The target is the ribonuclease P protein component from Actinomycetota.

Target sequence: MLGSESRLRRAGEFRDTMRQGVRAGRSCLVMHARKTELPPSRAGFIVSKAVGKAVVRNRVKRQLRHLAAAALPATPFPVDLVVRALPEASSGDLRTEFETALTACLNRLAA

Starting nanobody, numbered sequentially along the chain: QVQLQESGGGLVQAGGSLRLSCAASGNTISSYTMGWYRQAPGKEREFVAAIFINGYTYYADSVKGRFTISRDNAKNTVYLQMNSLKPEDTAVYYCASISLGYWGQGTQVTVSS

Predicted structure:
């Protein structure tokens, strides 16, 4: 479960991450990541009506929260992530795409 | 499921060297970003080194120039070569698959002055 201290909540934090961070696009999600000064690493999620009805959106958001909860404690430096679900997220391989997108972002931020 | 098993820890004098190994089973390590972490008594677990899927490496500032992470895909094993060890490096060292959140049990490294 993703605790409150590891959640992005404010619109400014989302905008800063998307504007200033690196971006990795996949078929069912787009990930933005920005290096931060202090732990913990945090994540925020954007799951619009384009993904589906409320039941589908809640399922996708829950899946993304579980993936982030596993990954954030192990990031090599503090990061803020913004993960935007695309319409394909309702049926796509969120696990693989989250992992490969995160790896791409972390590699670019570490360079 | 992925299982990670660390080895190579022990007692060493300051200035000495150790090589840690992390053998993985159940998955191929070349498909994941792998990392080393450490936790000293009474402190939070901290990042030490990572090796990315493409082979790029990244280190915490406190170990740069002294530690080297590498992997052997044929043996499905990640290594941490630790040189010029200091008492401050004393900790339990953990291997992890970063994006999957799998962790080993840890191996103790103790550096005496």
């Amino acid at each position: 479960m993703l605790g409150s201290e590891s959640r992005l909540r404010r619109a400014g934090e989302f905008r800063d991450t998307m504007r200033q961070g690196v971006r990795a696009g996949r078929s069912c999600l787009v990930m933005h990541a920005r290096k931060t000064e202090l732990p913990p690493s945090r994540a925020g999620f954007i799951v619009s009506k384009a993904v589906g009805k409320a039941v589908v959106r809640n399922r996708v958001k829950r899946q993304l929260r579980h993936l982030a909860a596993a990954a954030l404690p192990a990031t090599p430096f503090p990061v803020d992530l913004v993960v935007r679900a695309l319409p394909e997220a309702s049926s796509g391989d969120l696990r693989t795409e989250f992992e490969t997108a995160l790896t791409a972002c972390l590699n670019r931020l570490a360079a | 499921q992925v299982q990670l098993q660390e080895s190579g820890g022990g007692l060493v004098q300051a200035g000495g060297s150790l090589r840690l190994s992390c053998a993985a089973s159940g998955n191929t390590i070349s498909s994941y970003t792998m990392g080393w972490y450490r936790q000293a008594p009474g402190k939070e677990r901290e990042f030490v080194a990572a090796i990315f899927i493409n082979g790029y490496t990244y280190y915490a500032d406190s170990v740069k120039g002294r530690f080297t992470i590498s992997r052997d895909n044929a043996k499905n094993t990640v290594y941490l070569q630790m040189n010029s060890l200091k008492p401050e490096d004393t900790a339990v060292y953990y291997c992890a698959s970063i994006s999957l959140g799998y962790w080993g049990q840890g191996t103790q490294v103790t550096v005496s002055s």

All structures and outcomes here are computed predictions, and none has been measured in a laboratory.

## Round 1

Q: What does Y58K, in the binder's CDR2, do to the starting design?

A: The variant ranks worse. Tyr58 rests against the target's Pro76, Phe77 and Ala110, whereas the lysine version cannot be placed reliably. A flexible, charged side chain probably suits this nonpolar patch less well than a ring.

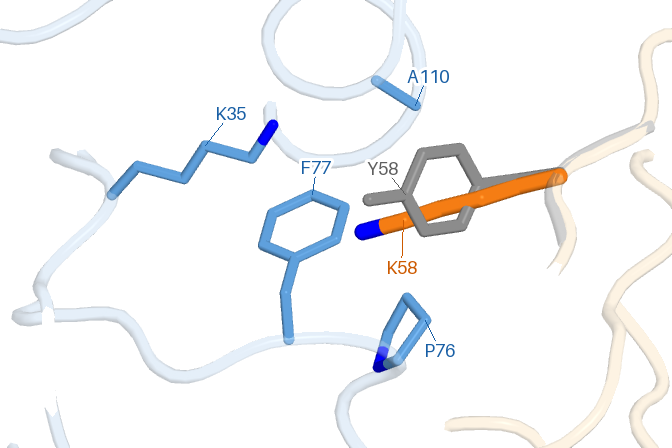
Y58K is overlaid on the starting pose near target Pro76, Phe77 and Ala110, with the old side chain gray, the new one orange and target residues blue. Each close-up shows one of several predicted models, with close polar atoms joined by dashes; the description keeps to bonds found in a majority of the models.

## Round 2

Q: How does F52H+Y102W, spanning CDR2 and CDR3, fare?

A: It is predicted to be deleterious. Binder Phe52 covers Leu106, Asn107 and Ala110 on a target helix, while Tyr102 only grazes target Arg95. The variant's placement is uncertain. The more polar histidine may cover that helix poorly, but either mutation could be responsible.

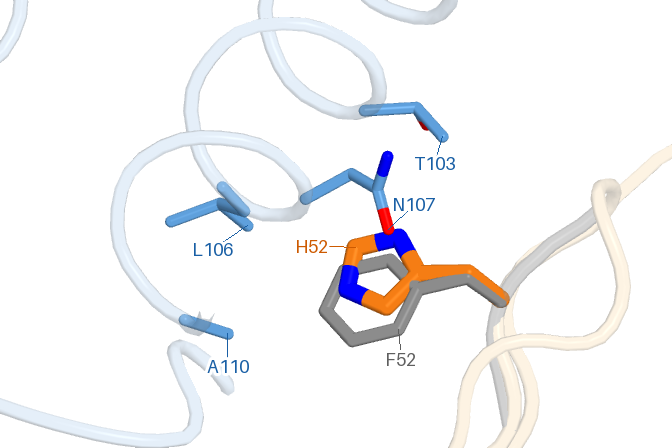
F52H is overlaid on the starting pose beside target Leu106, Asn107 and Ala110.

## Round 3

Q: What follows from F52S+L100D, in the same two loops?

A: This pair ranks worse, with no dependable binding geometry. Serine removes the Phe52 ring, and aspartate puts a negative charge where binder Leu100 brushes target Ala70, Arg95 and Glu99. Lost packing and repulsion from Glu99 are both plausible causes.

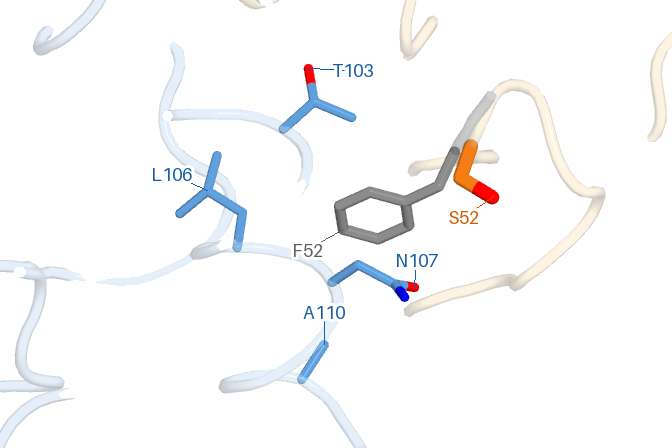
F52S is overlaid on the starting pose near target Thr103, Leu106, Asn107 and Ala110.

## Round 4

Q: Where does Y56F+S99W rank?

A: It ranks worse than the start. In CDR2, Tyr56 touches target Ala110 and hydrogen-bonds to its backbone; in CDR3, Ser99 sits against target Glu99. Phenylalanine lacks the hydroxyl and tryptophan may be too bulky, though the modelled complex is too uncertain to confirm either explanation.

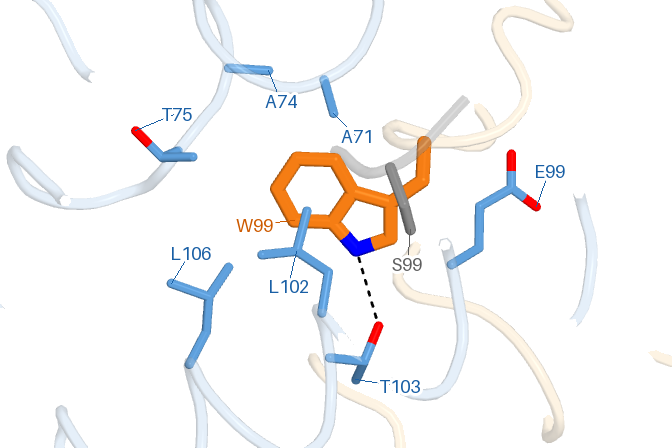
S99W is shown among target Ala74, Glu99, Leu102 and Thr103.

## Round 5

Q: What is the effect of T33K+S99Y?

A: The predicted effect is deleterious, so the start remains the incumbent. Thr33, in CDR1, lies at the edge of contact with target Thr103. Both mutations enlarge small binder residues facing the same target helix, and crowding could explain why no clear pose emerges.

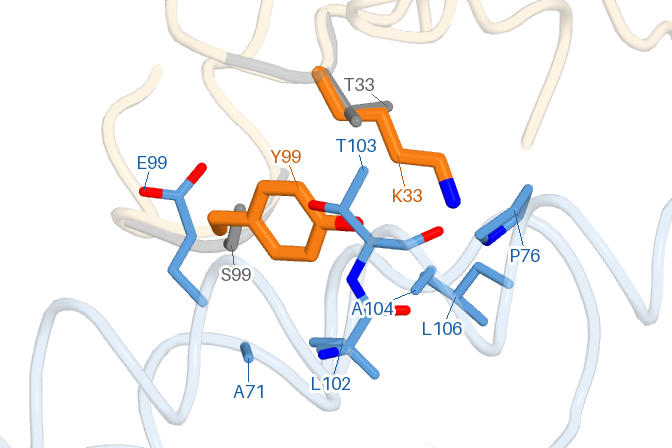
T33K+S99Y is overlaid on the starting pose near target Glu99, Leu102 and Thr103.

## Round 6

Q: How does T33N alone compare?

A: It ranks better and becomes the incumbent. Asn33 hydrogen-bonds to the backbone of target Thr103, probably because its amide reaches farther than threonine's hydroxyl. Binder Ser99 gains a bond to that backbone too, while Phe52 and Asn54 pick up target Pro76 and Asn107, respectively. These gains seem to outweigh losing the Tyr56 bond to target Ala110 and the Ile98 contact with target Ala74.

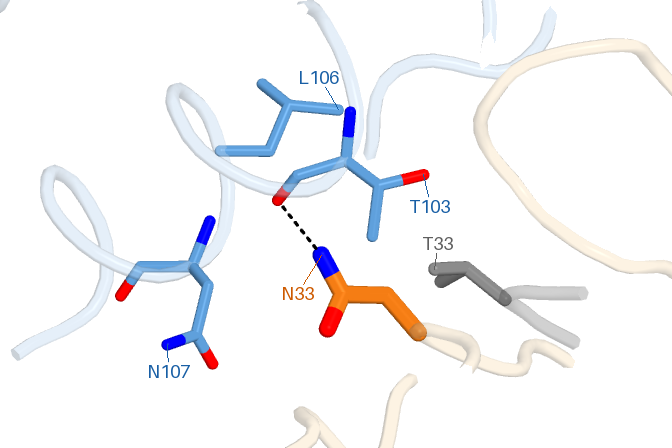
T33N is shown with target Thr103, Leu106 and Asn107.

## Round 7

Q: What does I98V, in CDR3, do?

A: It ranks far worse. Ile98 leans on target Pro76 in the incumbent, and the valine version has no reliable placement. Trimming one carbon may loosen that packing in this version of the loop, but the contacts do not explain so large a drop.

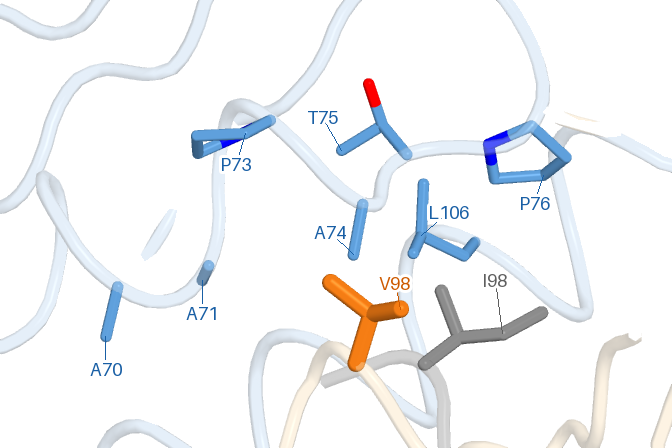
I98V is overlaid on the incumbent's pose near target Ala74, Pro76 and Leu106.

## Round 8

Q: How does Y56F+L100D turn out?

A: It is predicted to be strongly deleterious. Binder Tyr56 contacts target Ala110, and Leu100 now lies against target Glu99; the variant's contacts cannot be assigned. Aspartate beside glutamate suggests charge repulsion, as in round 3, although L100D is isolated in neither round.

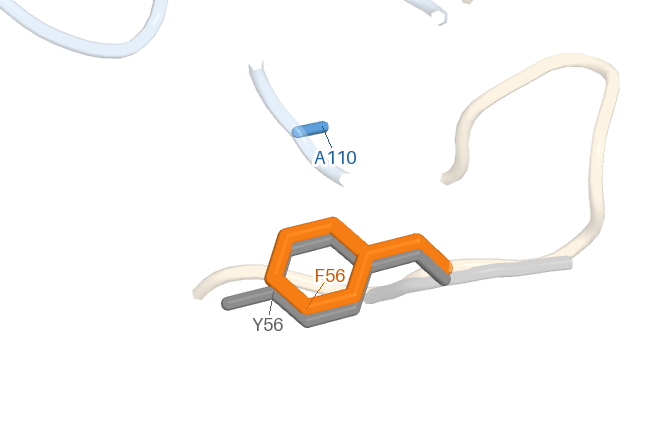
Y56F is overlaid on the incumbent's pose beside target Ala110.

## Round 9

Q: What happens with S99R?

A: The design ranks far worse. Ser99 nestles against target Leu102 and Thr103, hydrogen-bonding to the latter's side chain and backbone. With arginine, no convincing complex is found. Together with the tryptophan and tyrosine variants, this suggests there is little room here.

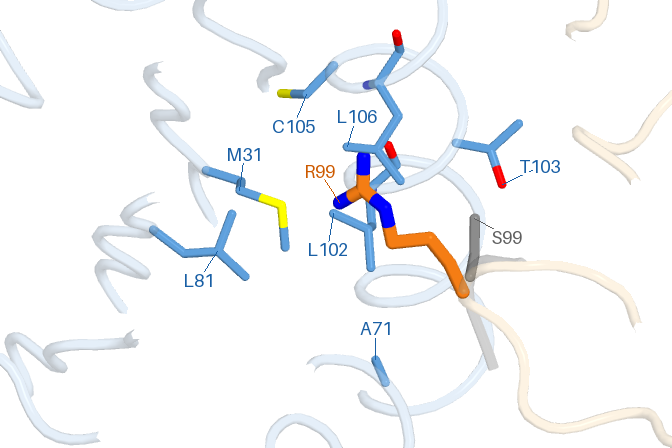
S99R is overlaid on the incumbent's pose among target Leu102, Thr103 and Leu106.

## Round 10

Q: Where does Y56V+S99G land?

A: It ranks better, and both mutations are carried forward. Gly99 trades serine's contacts for a backbone-to-backbone hydrogen bond with target Ala74, while Val56 only skims target Ala110, where tyrosine was packed. Glycine may let CDR3 bend closer to the target loop, but the two contributions cannot be separated.

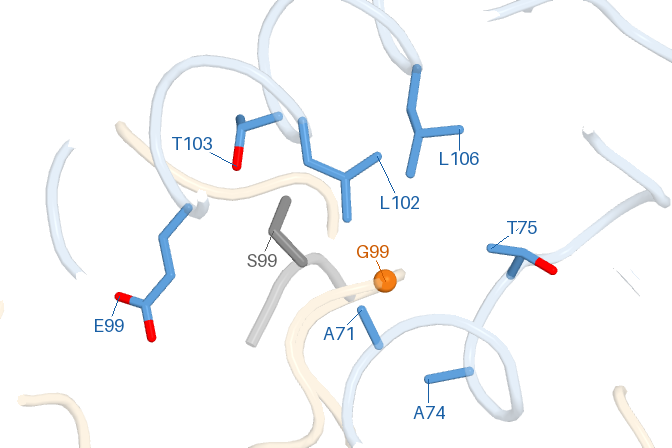
S99G is shown with target Ala74, Leu102 and Thr103.

## Round 11

Q: What does N54Q+V56F, within CDR2, do?

A: It is predicted to be neutral, and the incumbent stays. Gln54 still touches target Asn107 but lacks the two hydrogen bonds Asn54 makes to it, and Phe56 reaches target Ala111. Binder Phe52 exchanges target Pro76 for Asn107, and Ile53 loses its backbone bond to Asn107. New packing may offset the lost bonds.

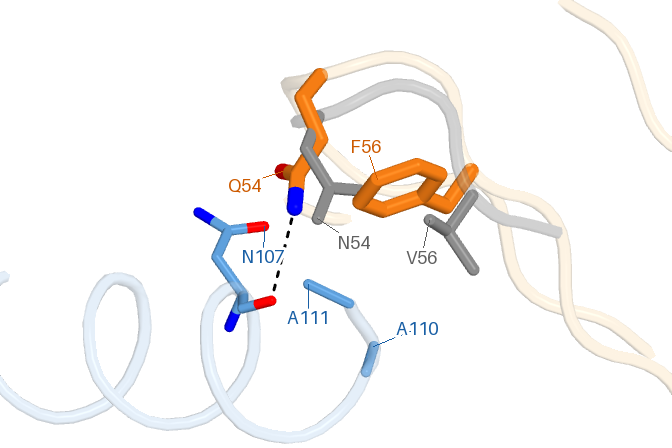
N54Q+V56F is shown beside target Asn107, Ala110 and Ala111.

## Round 12

Q: How does Y58N fare?

A: It ranks worse. Tyr58 lies across target Pro76 and Phe77, whereas asparagine scarcely reaches Phe77. As with lysine in round 1, the likely cost is the loss of a broad ring over nonpolar residues.

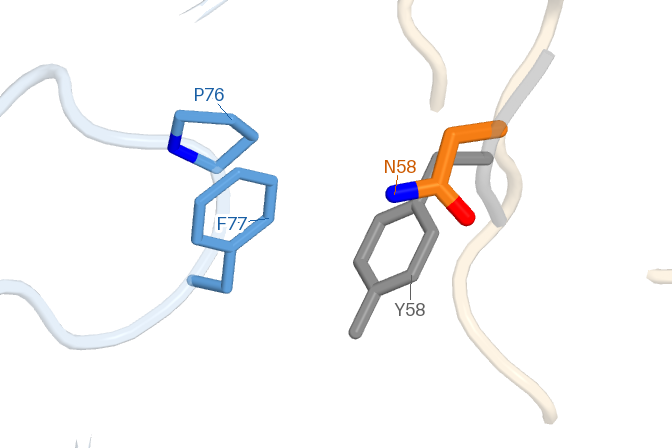
Y58N is shown next to target Pro76 and Phe77.

## Round 13

Q: What comes of F52Q+I53L?

A: A strongly deleterious effect is predicted. Phe52 bridges target Pro76, Leu106 and Ala110, and the Ile53 backbone bonds to target Asn107; the variant finds no trustworthy pose. All three replacements of Phe52 accompany a decline, suggesting that its hydrophobic ring matters, though each comes with a second mutation.

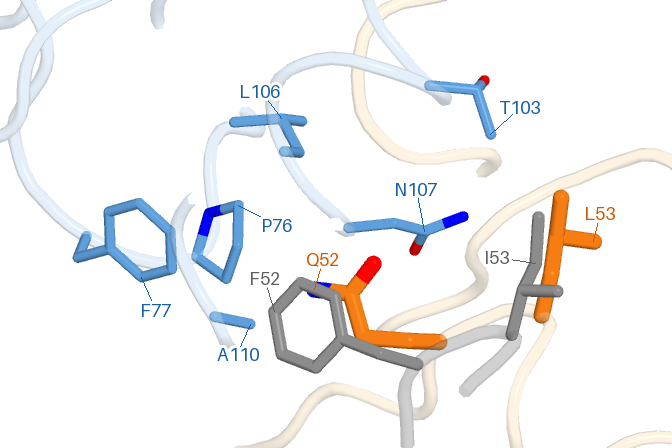
F52Q+I53L is shown with target Pro76, Leu106, Asn107 and Ala110.

## Round 14

Q: How does I53H+Y102K compare with the incumbent?

A: It ranks far worse. Binder Tyr102 touches and hydrogen-bonds to target Glu99, but lysine holds no lasting contact despite its complementary charge. His53 gains a side-chain bond to target Asn107, which binder Asn33 and Phe52 also engage. However, Asn33 loses its bond to target Thr103, and Asn54 loses part of its hold on Asn107. Either set of losses could drive the result.

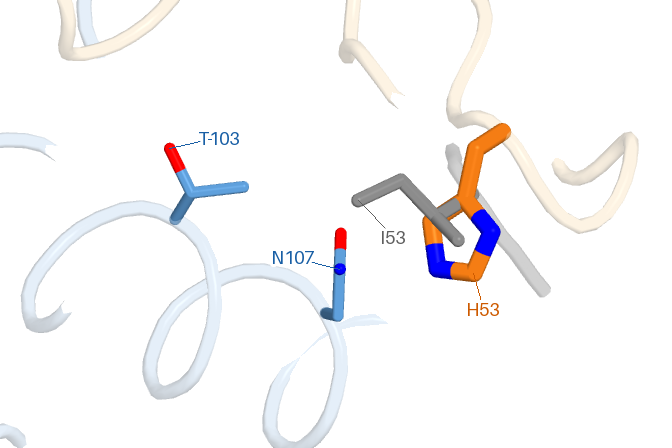
I53H is shown near target Thr103 and Asn107.

## Round 15

Q: What is the outcome of T57L+I98V?

A: The pair is predicted to be beneficial and joins the incumbent. Neither threonine nor leucine at CDR2 position 57 keeps a target contact, and Val98 meets target Pro76 as isoleucine does, so the contacts leave the gain unexplained. The contrast with round 7 suggests that valine's effect depends on context, perhaps on Leu57 or the neighbouring Gly99.

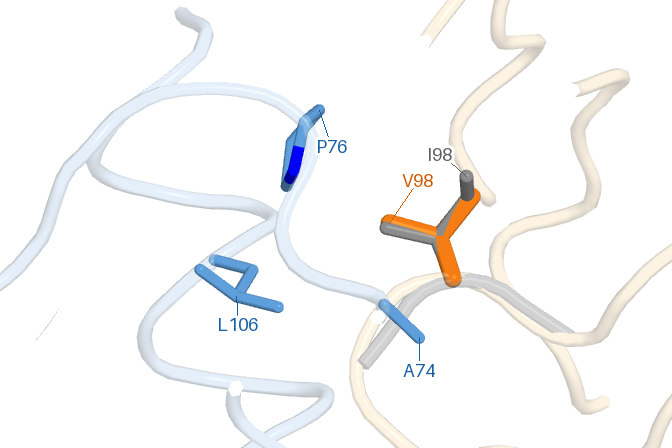
I98V is shown with target Ala74, Pro76 and Leu106.

## Round 16

Q: What does N54S do?

A: It ranks about the same and is not kept. Ser54 retains the bond from its own backbone to target Asn107. It gives up asparagine's packing and bond to the Asn107 backbone, but bonds to that residue's side chain instead, apparently an even exchange.

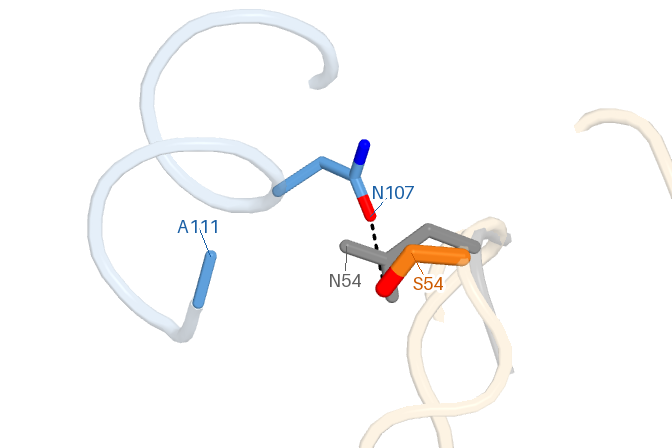
N54S is shown beside target Asn107 and Ala111.

## Round 17

Q: How does G101Y, in CDR3, fare?

A: It ranks better and is kept. Gly101 hardly reaches target Ala70 and Ala74. Tyrosine spreads over target Leu67, Ala70, Ala71 and Glu99 and hydrogen-bonds to Glu99. Its ring probably covers unused nonpolar surface while its hydroxyl suits the carboxylate.

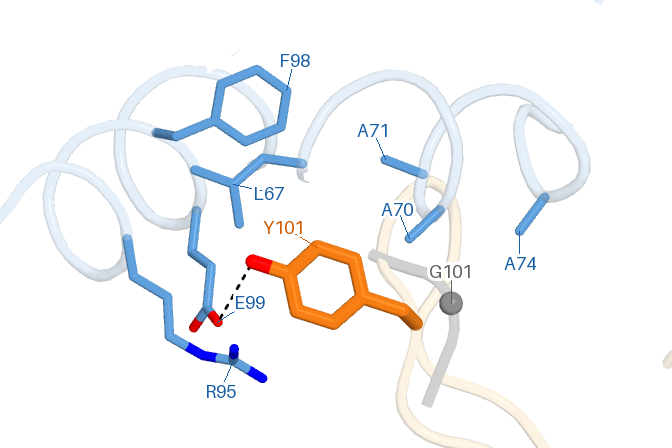
G101Y is shown among target Leu67, Ala70, Ala71 and Glu99.

## The final design

The best design overall carries T33N+Y56V+T57L+I98V+S99G+G101Y. It ranks far better than the start, and its interface is predicted with confidence.

Final sequence: QVQLQESGGGLVQAGGSLRLSCAASGNTISSYNMGWYRQAPGKEREFVAAIFINGVLYYADSVKGRFTISRDNAKNTVYLQMNSLKPEDTAVYYCASVGLYYWGQGTQVTVSS

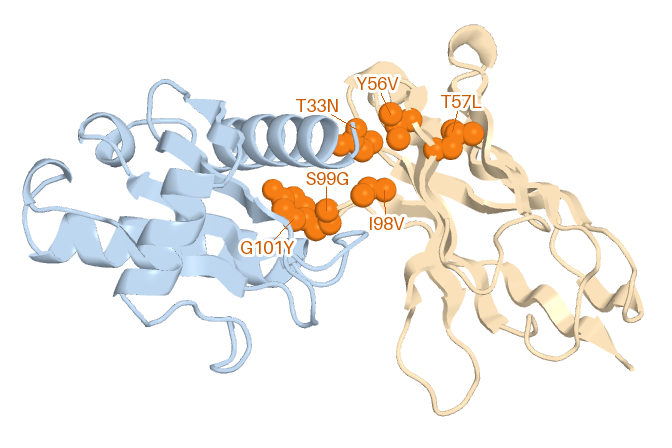
The final complex shows the target in pale blue and the binder in pale orange, with side chains that differ from the start as orange spheres.

## What this target wants

The predictions favor aromatic cover of the target's nonpolar patches: binder Phe52 on Leu106 and Ala110, binder Tyr58 on Pro76 and Phe77, and binder Tyr101 on Leu67, Ala70 and Ala71. Framework residues Tyr37, Phe47 and Trp103, never mutated here, hold the target loop at Ala74 and Pro76, alongside CDR3's Val98.

They also favor uncharged hydrogen-bonding groups: Asn33 for the backbone of target Thr103, asparagine or serine at 54 for target Asn107, and tyrosines at 101 and 102 for target Glu99. Binder position 99 does best when small, with glycine's backbone bonding to target Ala74, while position 56 appears more tolerant.

The predictions disfavor polar replacements for the rings at binder positions 52 and 58, bulk at 99, and possibly aspartate at 100 or lysine at 102. Every variant that introduces lysine, arginine or aspartate ranks worse, although several of these lessons rest on paired mutations.